The site on this target, the IIA component of a cellobiose-specific phosphotransferase system from Pectobacteriaceae, posed a problem of mixed chemistry. Its largely helical surface placed hydrophobic isoleucine and valine side chains among acids, arginines and histidines, so a binder had to cover nonpolar patches without leaving nearby polar groups unsatisfied. The binder was a 116-residue nanobody, numbered here sequentially along its chain rather than by an antibody scheme. All structures and binding outcomes were computational predictions, and none was measured.

Target sequence: MDVETRMIELIVKSGETRSCAMEALRAARRGEWDHVDELLKMAAVALNRAQLIQTGFIGYQSKEKTNLELIVVHAQDHLMNAMLCRELAEEIIELRKDVSGVNMHMR

Starting nanobody: QVQLQESGGGLVQAGGSLRLSCAASGNISSSDTVGWYRQAPGKEREFVAGIYLSLESYADSVKGRFTISRDNAKNTVYLQMNSLKPEDTAVYYCAATLRSDRNTYWGQGTQVTVSS

Folding the sequences together gives this model.
Amino acid sequence: MDVETRMIELIVKSGETRSCAMEALRAARRGEWDHVDELLKMAAVALNRAQLIQTGFIGYQSKEKTNLELIVVHAQDHLMNAMLCRELAEEIIELRKDVSGVNMHMR
Amino acid sequence: QVQLQESGGGLVQAGGSLRLSCAASGNISSSDTVGWYRQAPGKEREFVAGIYLSLESYADSVKGRFTISRDNAKNTVYLQMNSLKPEDTAVYYCAATLRSDRNTYWGQGTQVTVSS
């Protein structure tokens, strides 16, 4: 599998991570907590796949590809954004649980 | 925000051709990443082809037979499938990852059935 294919898949999996995280935020606004849990699980699965692609590429070395290519930079940008988005979505969801009383009385 | 709709699937005999279309409800530019995926019954969805700027990428199983292309004026991405084989039978999905919001959007899929 060539670098271009890996980078396209990295971009798509990163976008899936972000899409699921953002939909989890919307589901939390509607109080659909079982749906939130499923969406966060899907986001984690997509992120794990993206990180596996990235890890496989980090260990990859090609003498013909010593220069940074535009698609590699673009794919890293998507991954970093998706990681941050997921982390923030999880914090916001926990805050909403606290405010809505889902976590109340046990703290 | 974009909605994607695949079309052009159907039943075709082995050796035949089909052209799939993925029409977007909003602007899709060359800086967006668009791909075709397929899922056969009981299998995981797999990458078929992708396009970003002028870069085209193909799964090994379809190289030389399938061609991805883009018409930005029509907000449409195509998958030309030639020399079809029974193992190409699947539901074909398009996906777009937008530079603007970094989300991935999926179409609902179109069935391709290749008979012997």
């Amino acid at each position: 599998m060539d670098v271009e294919t890996r980078m396209i898949e990295l971009i798509v999996k990163s976008g899936e991570t972000r899409s699921c995280a953002m939909e989890a935020l919307r589901a939390a606004r509607r109080g659909e907590w079982d749906h939130v849990d499923e969406l966060l699980k899907m986001a984690a699965v997509a992120l794990n796949r993206a990180q596996l692609i990235q890890t496989g590429f980090i260990g990859y070395q090609s003498k013909e590809k010593t220069n940074l290519e535009l698609i590699v930079v673009h794919a890293q940008d998507h991954l970093m954004n998706a990681m941050l988005c997921r982390e923030l979505a999880e914090e916001i969801i926990e805050l909403r649980k606290d405010v809505s009383g889902v976590n109340m009385h046990m703290r | 925000q974009v909605q994607l709709q695949e079309s052009g699937g159907g039943l075709v005999q082995a050796g035949g051709s089909l052209r799939l279309s993925c029409a977007a409800s909003g602007n899709i530019s060359s800086s967006d990443t668009v791909g075709w995926y397929r899922q056969a019954p009981g299998k995981e969805r797999e990458f078929v082809a992708g396009i970003y700027l002028s870069l085209e990428s193909y799964a090994d199983s379809v190289k030389g037979r399938f061609t991805i292309s883009r018409d930005n004026a029509k907000n449409t991405v195509y998958l030309q499938m030639n020399s079809l084989k029974p193992e190409d039978t699947a539901v074909y999905y398009c996906a777009a990852t937008l530079r603007s919001d970094r989300n991935t959007y999926w179409g609902q899929g179109t069935q391709v059935t290749v008979s012997s």

In the starting model, the nanobody's CDR1, CDR2 and framework lay along the target helix running from Glu4 to Val12, with CDR2 also reaching target Ile71 and His74. CDR3 met the target from Ile11 to Ser19 and around His78. Each variant was made from the best design so far and compared with it. All substitutions were in the nanobody.

## Variant 1: N103G

N103G, in CDR3, ranked about the same as the starting design and was not kept. Asn103 had hydrogen-bonded to target Arg18 and rested against Ser19, whereas glycine only grazed these residues and Gly15. The nanobody's Arg102 gained contact with target Arg18, while its Ser57 lost packing against target Thr5. The asparagine side chain appeared dispensable in this setting.

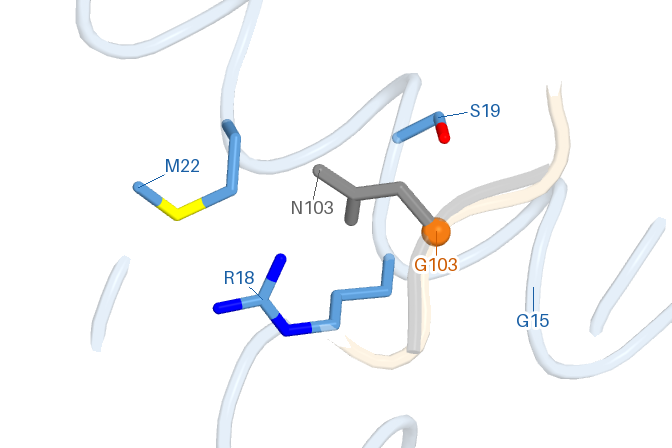
N103G is shown near target Gly15, Arg18, Ser19 and Met22, with the old side chain in gray, the new residue in orange and the target's residues in blue. Only one of the repeated predictions is pictured each time, with dashes for its possible hydrogen bonds; the discussion ignores those that don't recur across predictions.

## Variant 2: S31N and I51L

Combining S31N in CDR1 with I51L in CDR2 gave a variant that ranked worse. Ser31 had only brushed target His74, and Ile51 was similarly marginal at target Ile8. The variant could not be placed reliably on the target, and such faint original contacts did not explain why.

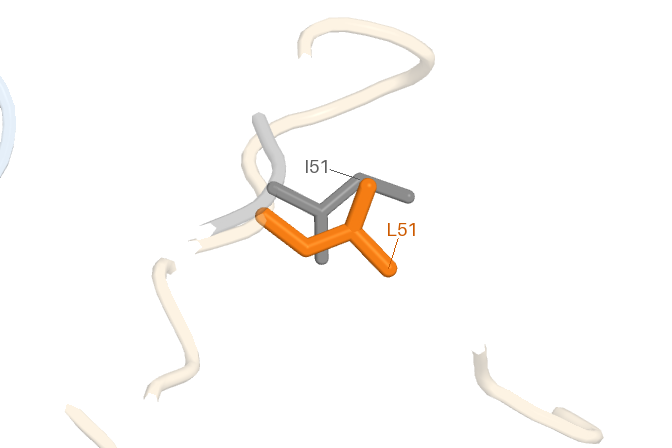
I51L is shown with no target residue close enough to be drawn.

## Variant 3: D101E

The CDR3 substitution D101E ranked worse. Aspartate and glutamate both hydrogen-bonded to target Arg18 through their own backbone. Lengthening the acidic side chain thus added no interaction, and the contacts did not account for the decline.

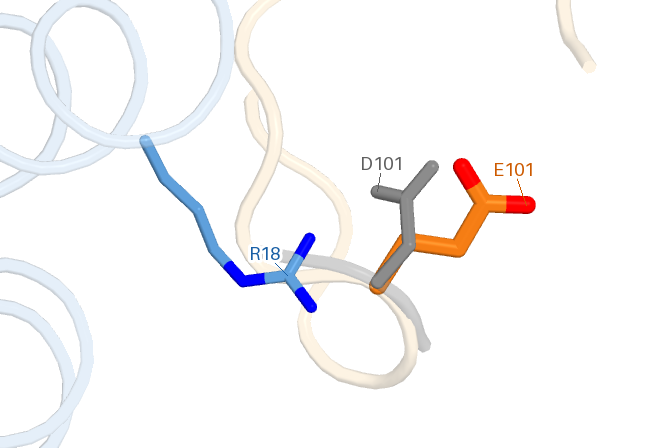
D101E is shown beside target Arg18.

## Variant 4: L55T and S57D

With L55T and S57D together in CDR2, the design ranked far worse. Leu55 had leaned against target Ile71, while Ser57 had fitted against target Glu4 and Thr5, hydrogen-bonding to the side chain and backbone of Thr5. No dependable binding arrangement emerged for the variant. Threonine offers less hydrophobic surface than leucine, and aspartate would bring a negative charge close to Glu4, so either could have been responsible.

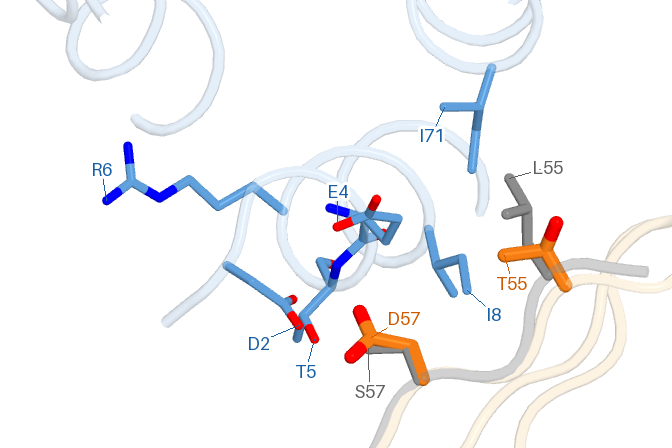
S57D and L55T are laid onto the earlier design's pose, near target Asp2, Glu4, Thr5, Arg6, Ile8 and Ile71.

## Variant 5: Y52F

Y52F, in CDR2, left the ranking essentially unchanged and was not adopted. Phenylalanine sat against target Ile71 and His74 just as tyrosine had. This suggested that the aromatic ring supplied the useful contact and that the hydroxyl contributed little in the starting design.

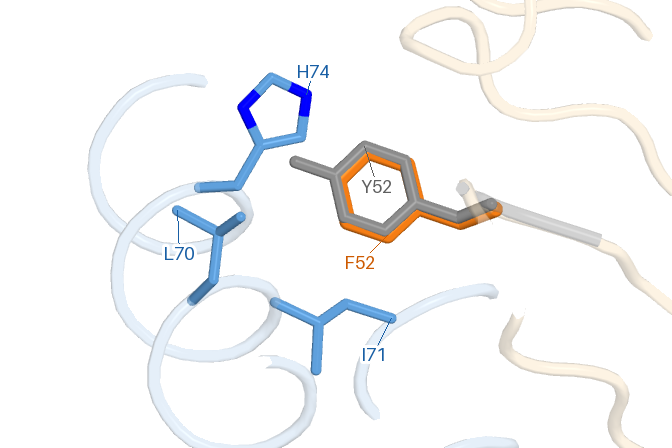
Y52F is shown with target Leu70, Ile71 and His74.

## Variant 6: L98A and D101Q

The CDR3 pair L98A and D101Q ranked level with the starting design, which remained the best so far. Alanine, like leucine, made only glancing contact with target His78, and Gln101 preserved the backbone hydrogen bond to target Arg18. Neither bulk at position 98 nor a negative charge at 101 seemed essential here.

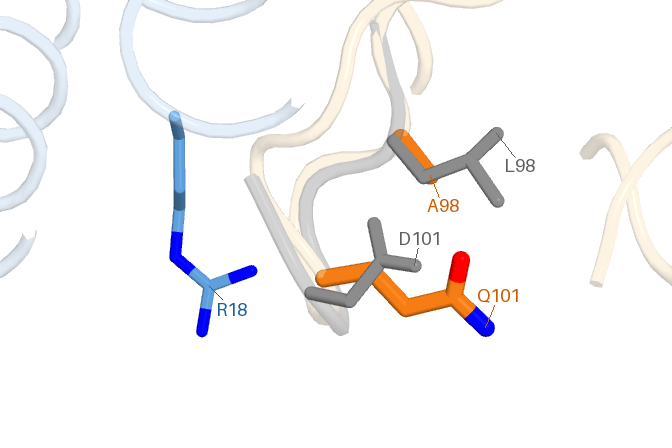
D101Q and L98A are shown with target Arg18.

## Variant 7: L98Y and R102F

L98Y with R102F, both in CDR3, made no appreciable difference to the ranking, and neither was retained. Position 98 stayed at the fringe of target His78. Phe102 kept the arginine's packing against target His78 and Asn81 but gave up its salt bridge to Asp77, while framework Trp106 gained contact with target Val12. The salt bridge was either worth little or offset by the other changes.

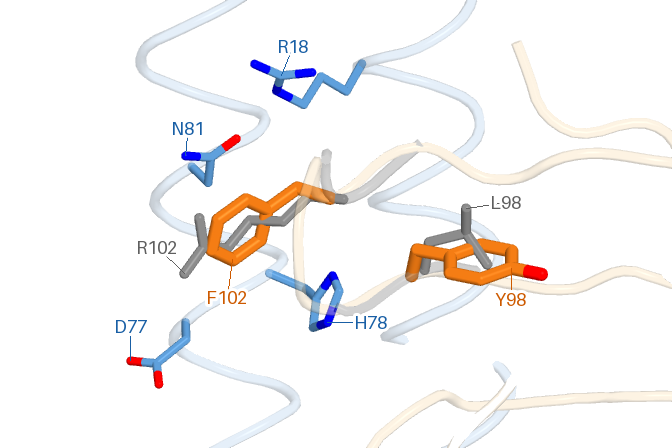
R102F and L98Y are shown with target Arg18, Asp77, His78 and Asn81.

## Variant 8: N103P

When N103P was introduced into CDR3, the design ranked far worse. Asn103 had engaged target Arg18 and Ser19, but the proline variant found no convincing position on the target. Because glycine had been tolerated, losing the asparagine side chain was an unlikely explanation. More plausibly, proline's rigid ring and missing backbone NH disturbed the loop beside Thr104, which hydrogen-bonded extensively to the target helix.

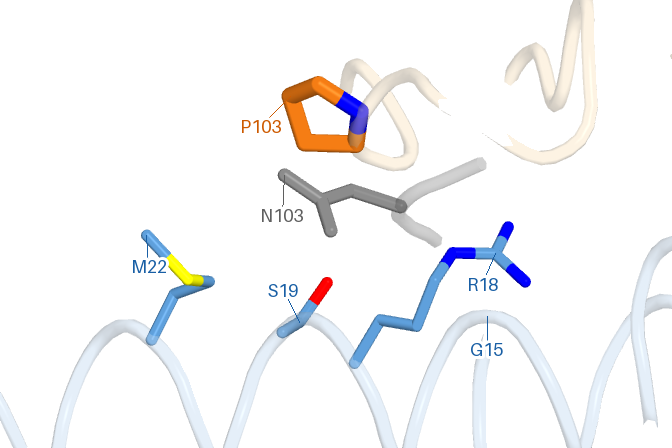
N103P is shown with target Gly15, Arg18, Ser19 and Met22.

## Variant 9: T33P and R102E

T33P in CDR1 and R102E in CDR3 together ranked better, and both were carried forward. Glu102 stayed against target His78 and Asn81, exchanging the salt bridge to Asp77 for a hydrogen bond to Asn81. Pro33 kept the threonine's contact with target Ile11 but not with Ile8.

Elsewhere, the nanobody's Tyr52 gained packing against target Ile8 and Ile11 while losing it at His74. Its Tyr37 met target Glu9, and its Leu55 left target Ile71. This comparison alone could not assign the gain to either substitution.

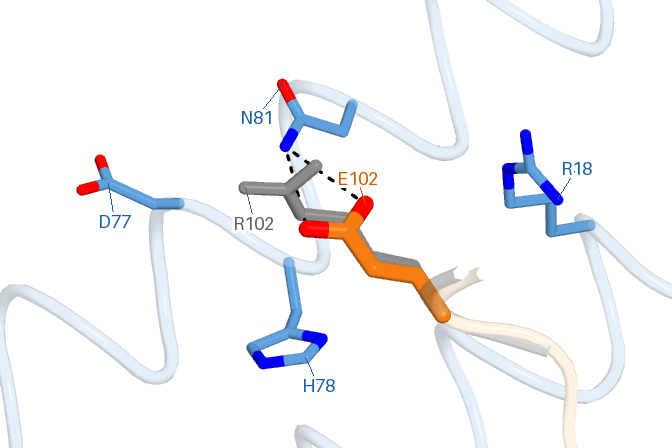
R102E is shown with target Arg18, Asp77, His78 and Asn81.

## Variant 10: Y52I

The CDR2 substitution Y52I ranked worse than the best design so far. Tyr52 had spanned target Met7, Ile8, Ile11 and Ile71, whereas isoleucine reached only Ile8. A new contact between the nanobody's Arg99 and target His74 did not compensate. Since phenylalanine had been tolerated earlier, the position probably needed the breadth of an aromatic ring more than hydrophobicity alone.

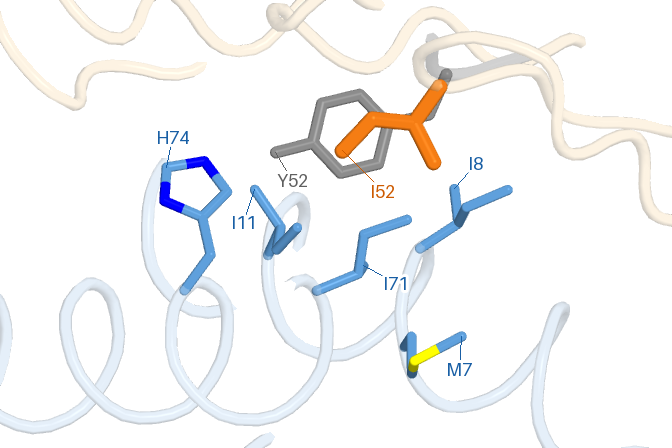
Y52I is shown with target Met7, Ile8, Ile11, Ile71 and His74.

## Variant 11: P33T

P33T, which restored the original CDR1 residue, ranked better and became the best design so far. Threonine lay against both target Ile8 and Ile11, where proline had met only Ile11. The nanobody's Tyr52 shifted from those isoleucines back to target His74, and its Leu53 lost contact with target Ile71. Threonine's small branched side chain apparently suited this hydrophobic patch better than proline.

The design now differed from the start only by R102E, which isolated that substitution as beneficial. The hydrogen bond to target Asn81 may have contributed, as may replacing a positive charge with a negative one near target Arg18.

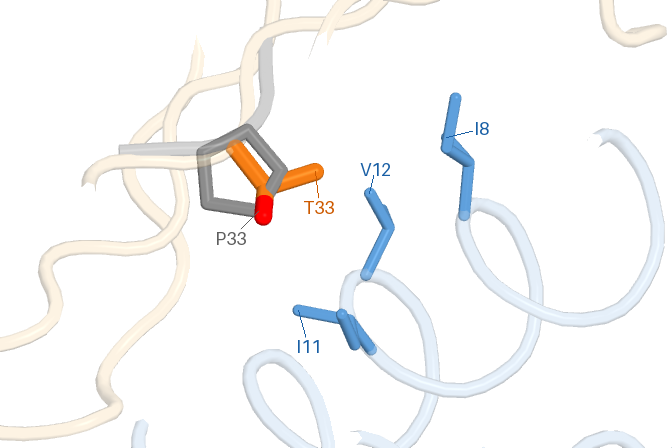
P33T is shown with target Ile8, Ile11 and Val12.

## Variant 12: S30N and E102R

S30N in CDR1, paired with E102R in CDR3, ranked far worse. Neither residue at position 30 touched the target consistently. Arg102 recovered the salt bridge to target Asp77 but lost the hydrogen bond to Asn81, and the nanobody's Tyr52 lost its contact with target Met7 and its hydrogen bond to His74. The return to arginine was the likely cause, given the earlier benefit of glutamate, although S30N was not tested alone.

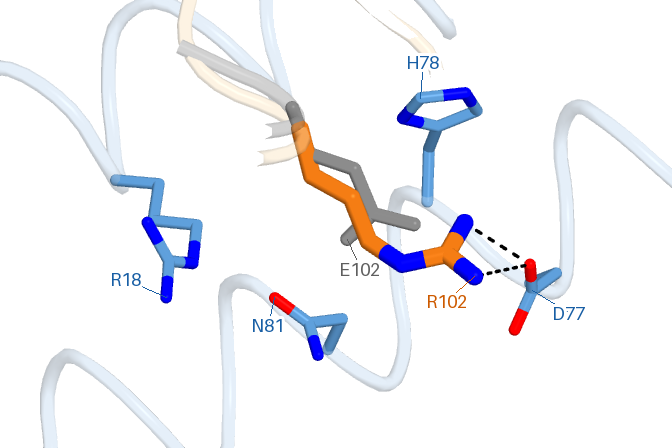
E102R is shown with target Arg18, Asp77, His78 and Asn81.

## Variant 13: T33Y

Placing tyrosine in CDR1 through T33Y produced a design that ranked far worse. Tyr33 kept contact with target Ile8 but met Val12 instead of Ile11, which the nanobody's Tyr52 took up. Framework Tyr37 lost its packing against target Glu9 and Val12, along with its hydrogen bond to Glu9. The large ring seemed to crowd its neighbor away from the helix.

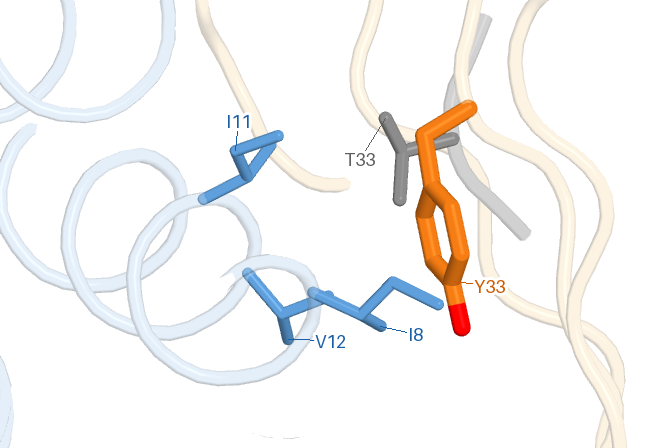
T33Y is shown with target Ile8, Ile11 and Val12.

## Variant 14: D101Q and T104S

The variant carrying D101Q and T104S in CDR3 ranked far worse. Its placement on the target was uncertain, so its contacts could not be read. Asp101 had offered a backbone hydrogen bond to target Arg18. Thr104 had nestled against target Gly15 and Glu16, hydrogen-bonding to the backbone of Val12, Gly15 and Glu16 and, through its own backbone, to Ser19.

Serine lacks the methyl group that can fill space and orient threonine's hydroxyl. That made T104S the stronger suspect, particularly as D101Q had been tolerated in variant 6, but it was not isolated.

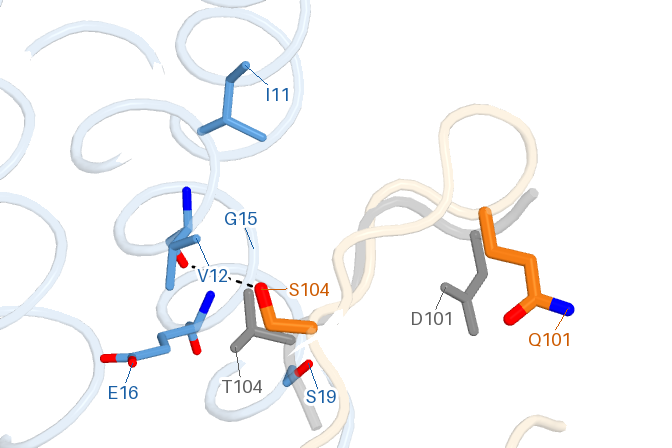
T104S and D101Q are shown with target Ile11, Val12, Gly15, Glu16 and Ser19.

## Variant 15: S31I and N103G

S31I in CDR1 combined with N103G in CDR3 ranked far worse. Position 31 had no persistent target contact before or after, and Gly103 again gave up the hydrogen bond to target Arg18. The nanobody's Asp32 gained packing and a hydrogen bond at target His74, while its Tyr52 lost its own bond to His74 and its contact with Met7. Thr104 also lost its bond to the backbone of target Glu16.

Since N103G alone had been neutral in the starting design, either S31I was harmful or Asn103 mattered more alongside Glu102.

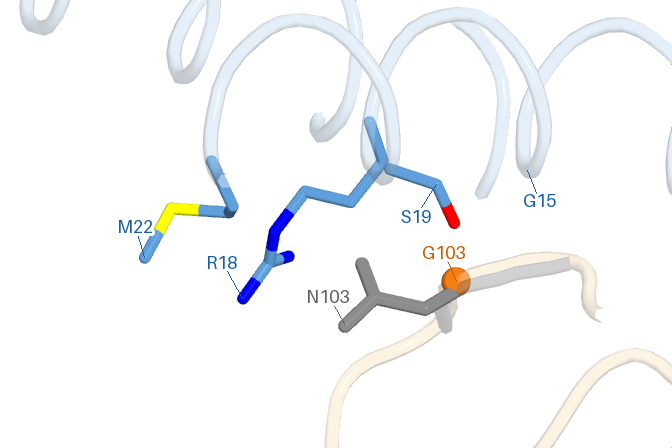
N103G is shown with target Gly15, Arg18, Ser19 and Met22.

## Variant 16: E102Y

With E102Y in CDR3, the design ranked far worse. Tyrosine retained contact with target His78 and Asn81, extended to Arg18 and Asp77, and hydrogen-bonded to Asp77 instead of Asn81. The nanobody's Tyr52 once more lost its contact with target Met7 and its bond to His74. Broader contact was therefore no substitute for glutamate, whose charge and bond to Asn81 may have favored a better seating of the whole nanobody.

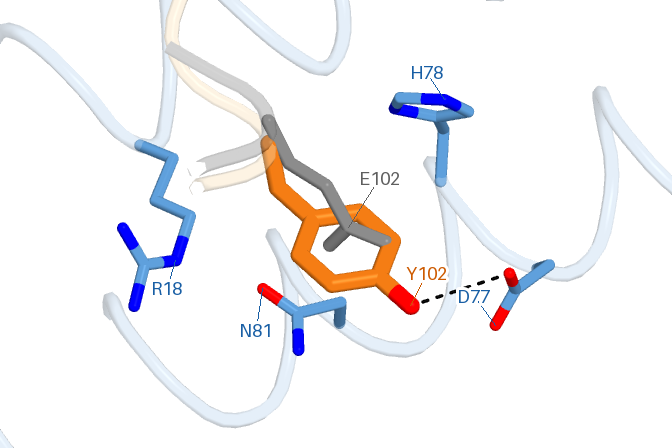
E102Y is shown with target Arg18, Asp77, His78 and Asn81.

## Variant 17: I51H and S57L

The CDR2 substitutions I51H and S57L together ranked far worse. His51 lost the isoleucine's faint contact with target Ile8. Leu57 lay against target Glu4 and Ile8 but could not reproduce the serine's hydrogen bonds to Thr5. Framework Tyr37 and Phe47 both lost contact with target Glu9, including the Tyr37 hydrogen bond. Removing a small polar anchor may have loosened this end of the interface, although a contribution from I51H could not be excluded.

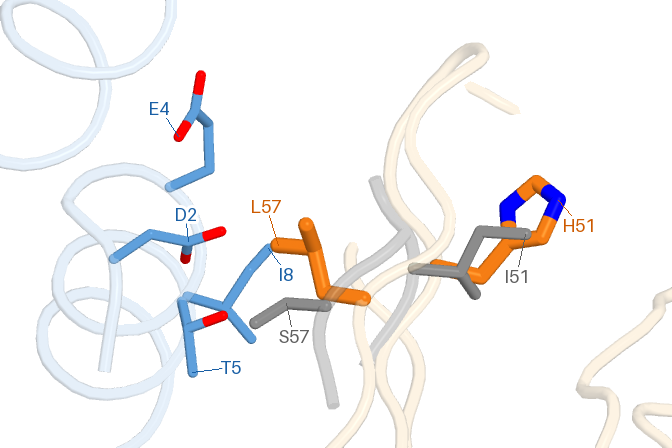
S57L and I51H are shown with target Asp2, Glu4, Thr5 and Ile8.

## What the predictions favored

The best design overall was variant 11, which carried R102E alone and ranked far better than the start. Its predicted interface was moderately confident.

Final nanobody: QVQLQESGGGLVQAGGSLRLSCAASGNISSSDTVGWYRQAPGKEREFVAGIYLSLESYADSVKGRFTISRDNAKNTVYLQMNSLKPEDTAVYYCAATLRSDENTYWGQGTQVTVSS

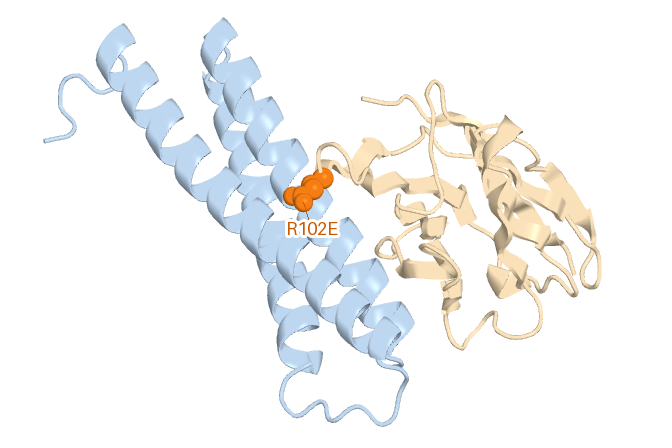
The whole final complex is shown with the target in pale blue, the binder in pale orange and the side chain that differs from the start as orange spheres.

The predictions favored glutamate at nanobody position 102, against target His78 and hydrogen-bonded to Asn81, over arginine or tyrosine reaching toward Asp77. For the hydrophobic surface, they favored threonine at 33 against target Ile8 and Ile11, and an aromatic ring at 52 against Met7, Ile71 and His74. The small hydroxyl-bearing Ser57 and Thr104 appeared to anchor the nanobody at target Thr5 and along Val12 to Ser19, although both were changed only in paired substitutions.

Framework residues, never varied, completed the modelled interface. Tyr37, Phe47 and Trp106 covered the target helix from Thr5 to Glu16, while Glu44 and Lys63 formed salt bridges with target Arg49 and Asp2, respectively.

The predictions argued against proline at 103, tyrosine or proline at 33, isoleucine at 52 and glutamate at 101. Less certainly, they disfavored an acidic or bulky residue at 57 and serine at 104. Overall, they favored a binder with compact polar groups against the helices, aromatic breadth over the hydrophobic patch, and no added bulk that displaced neighboring contacts.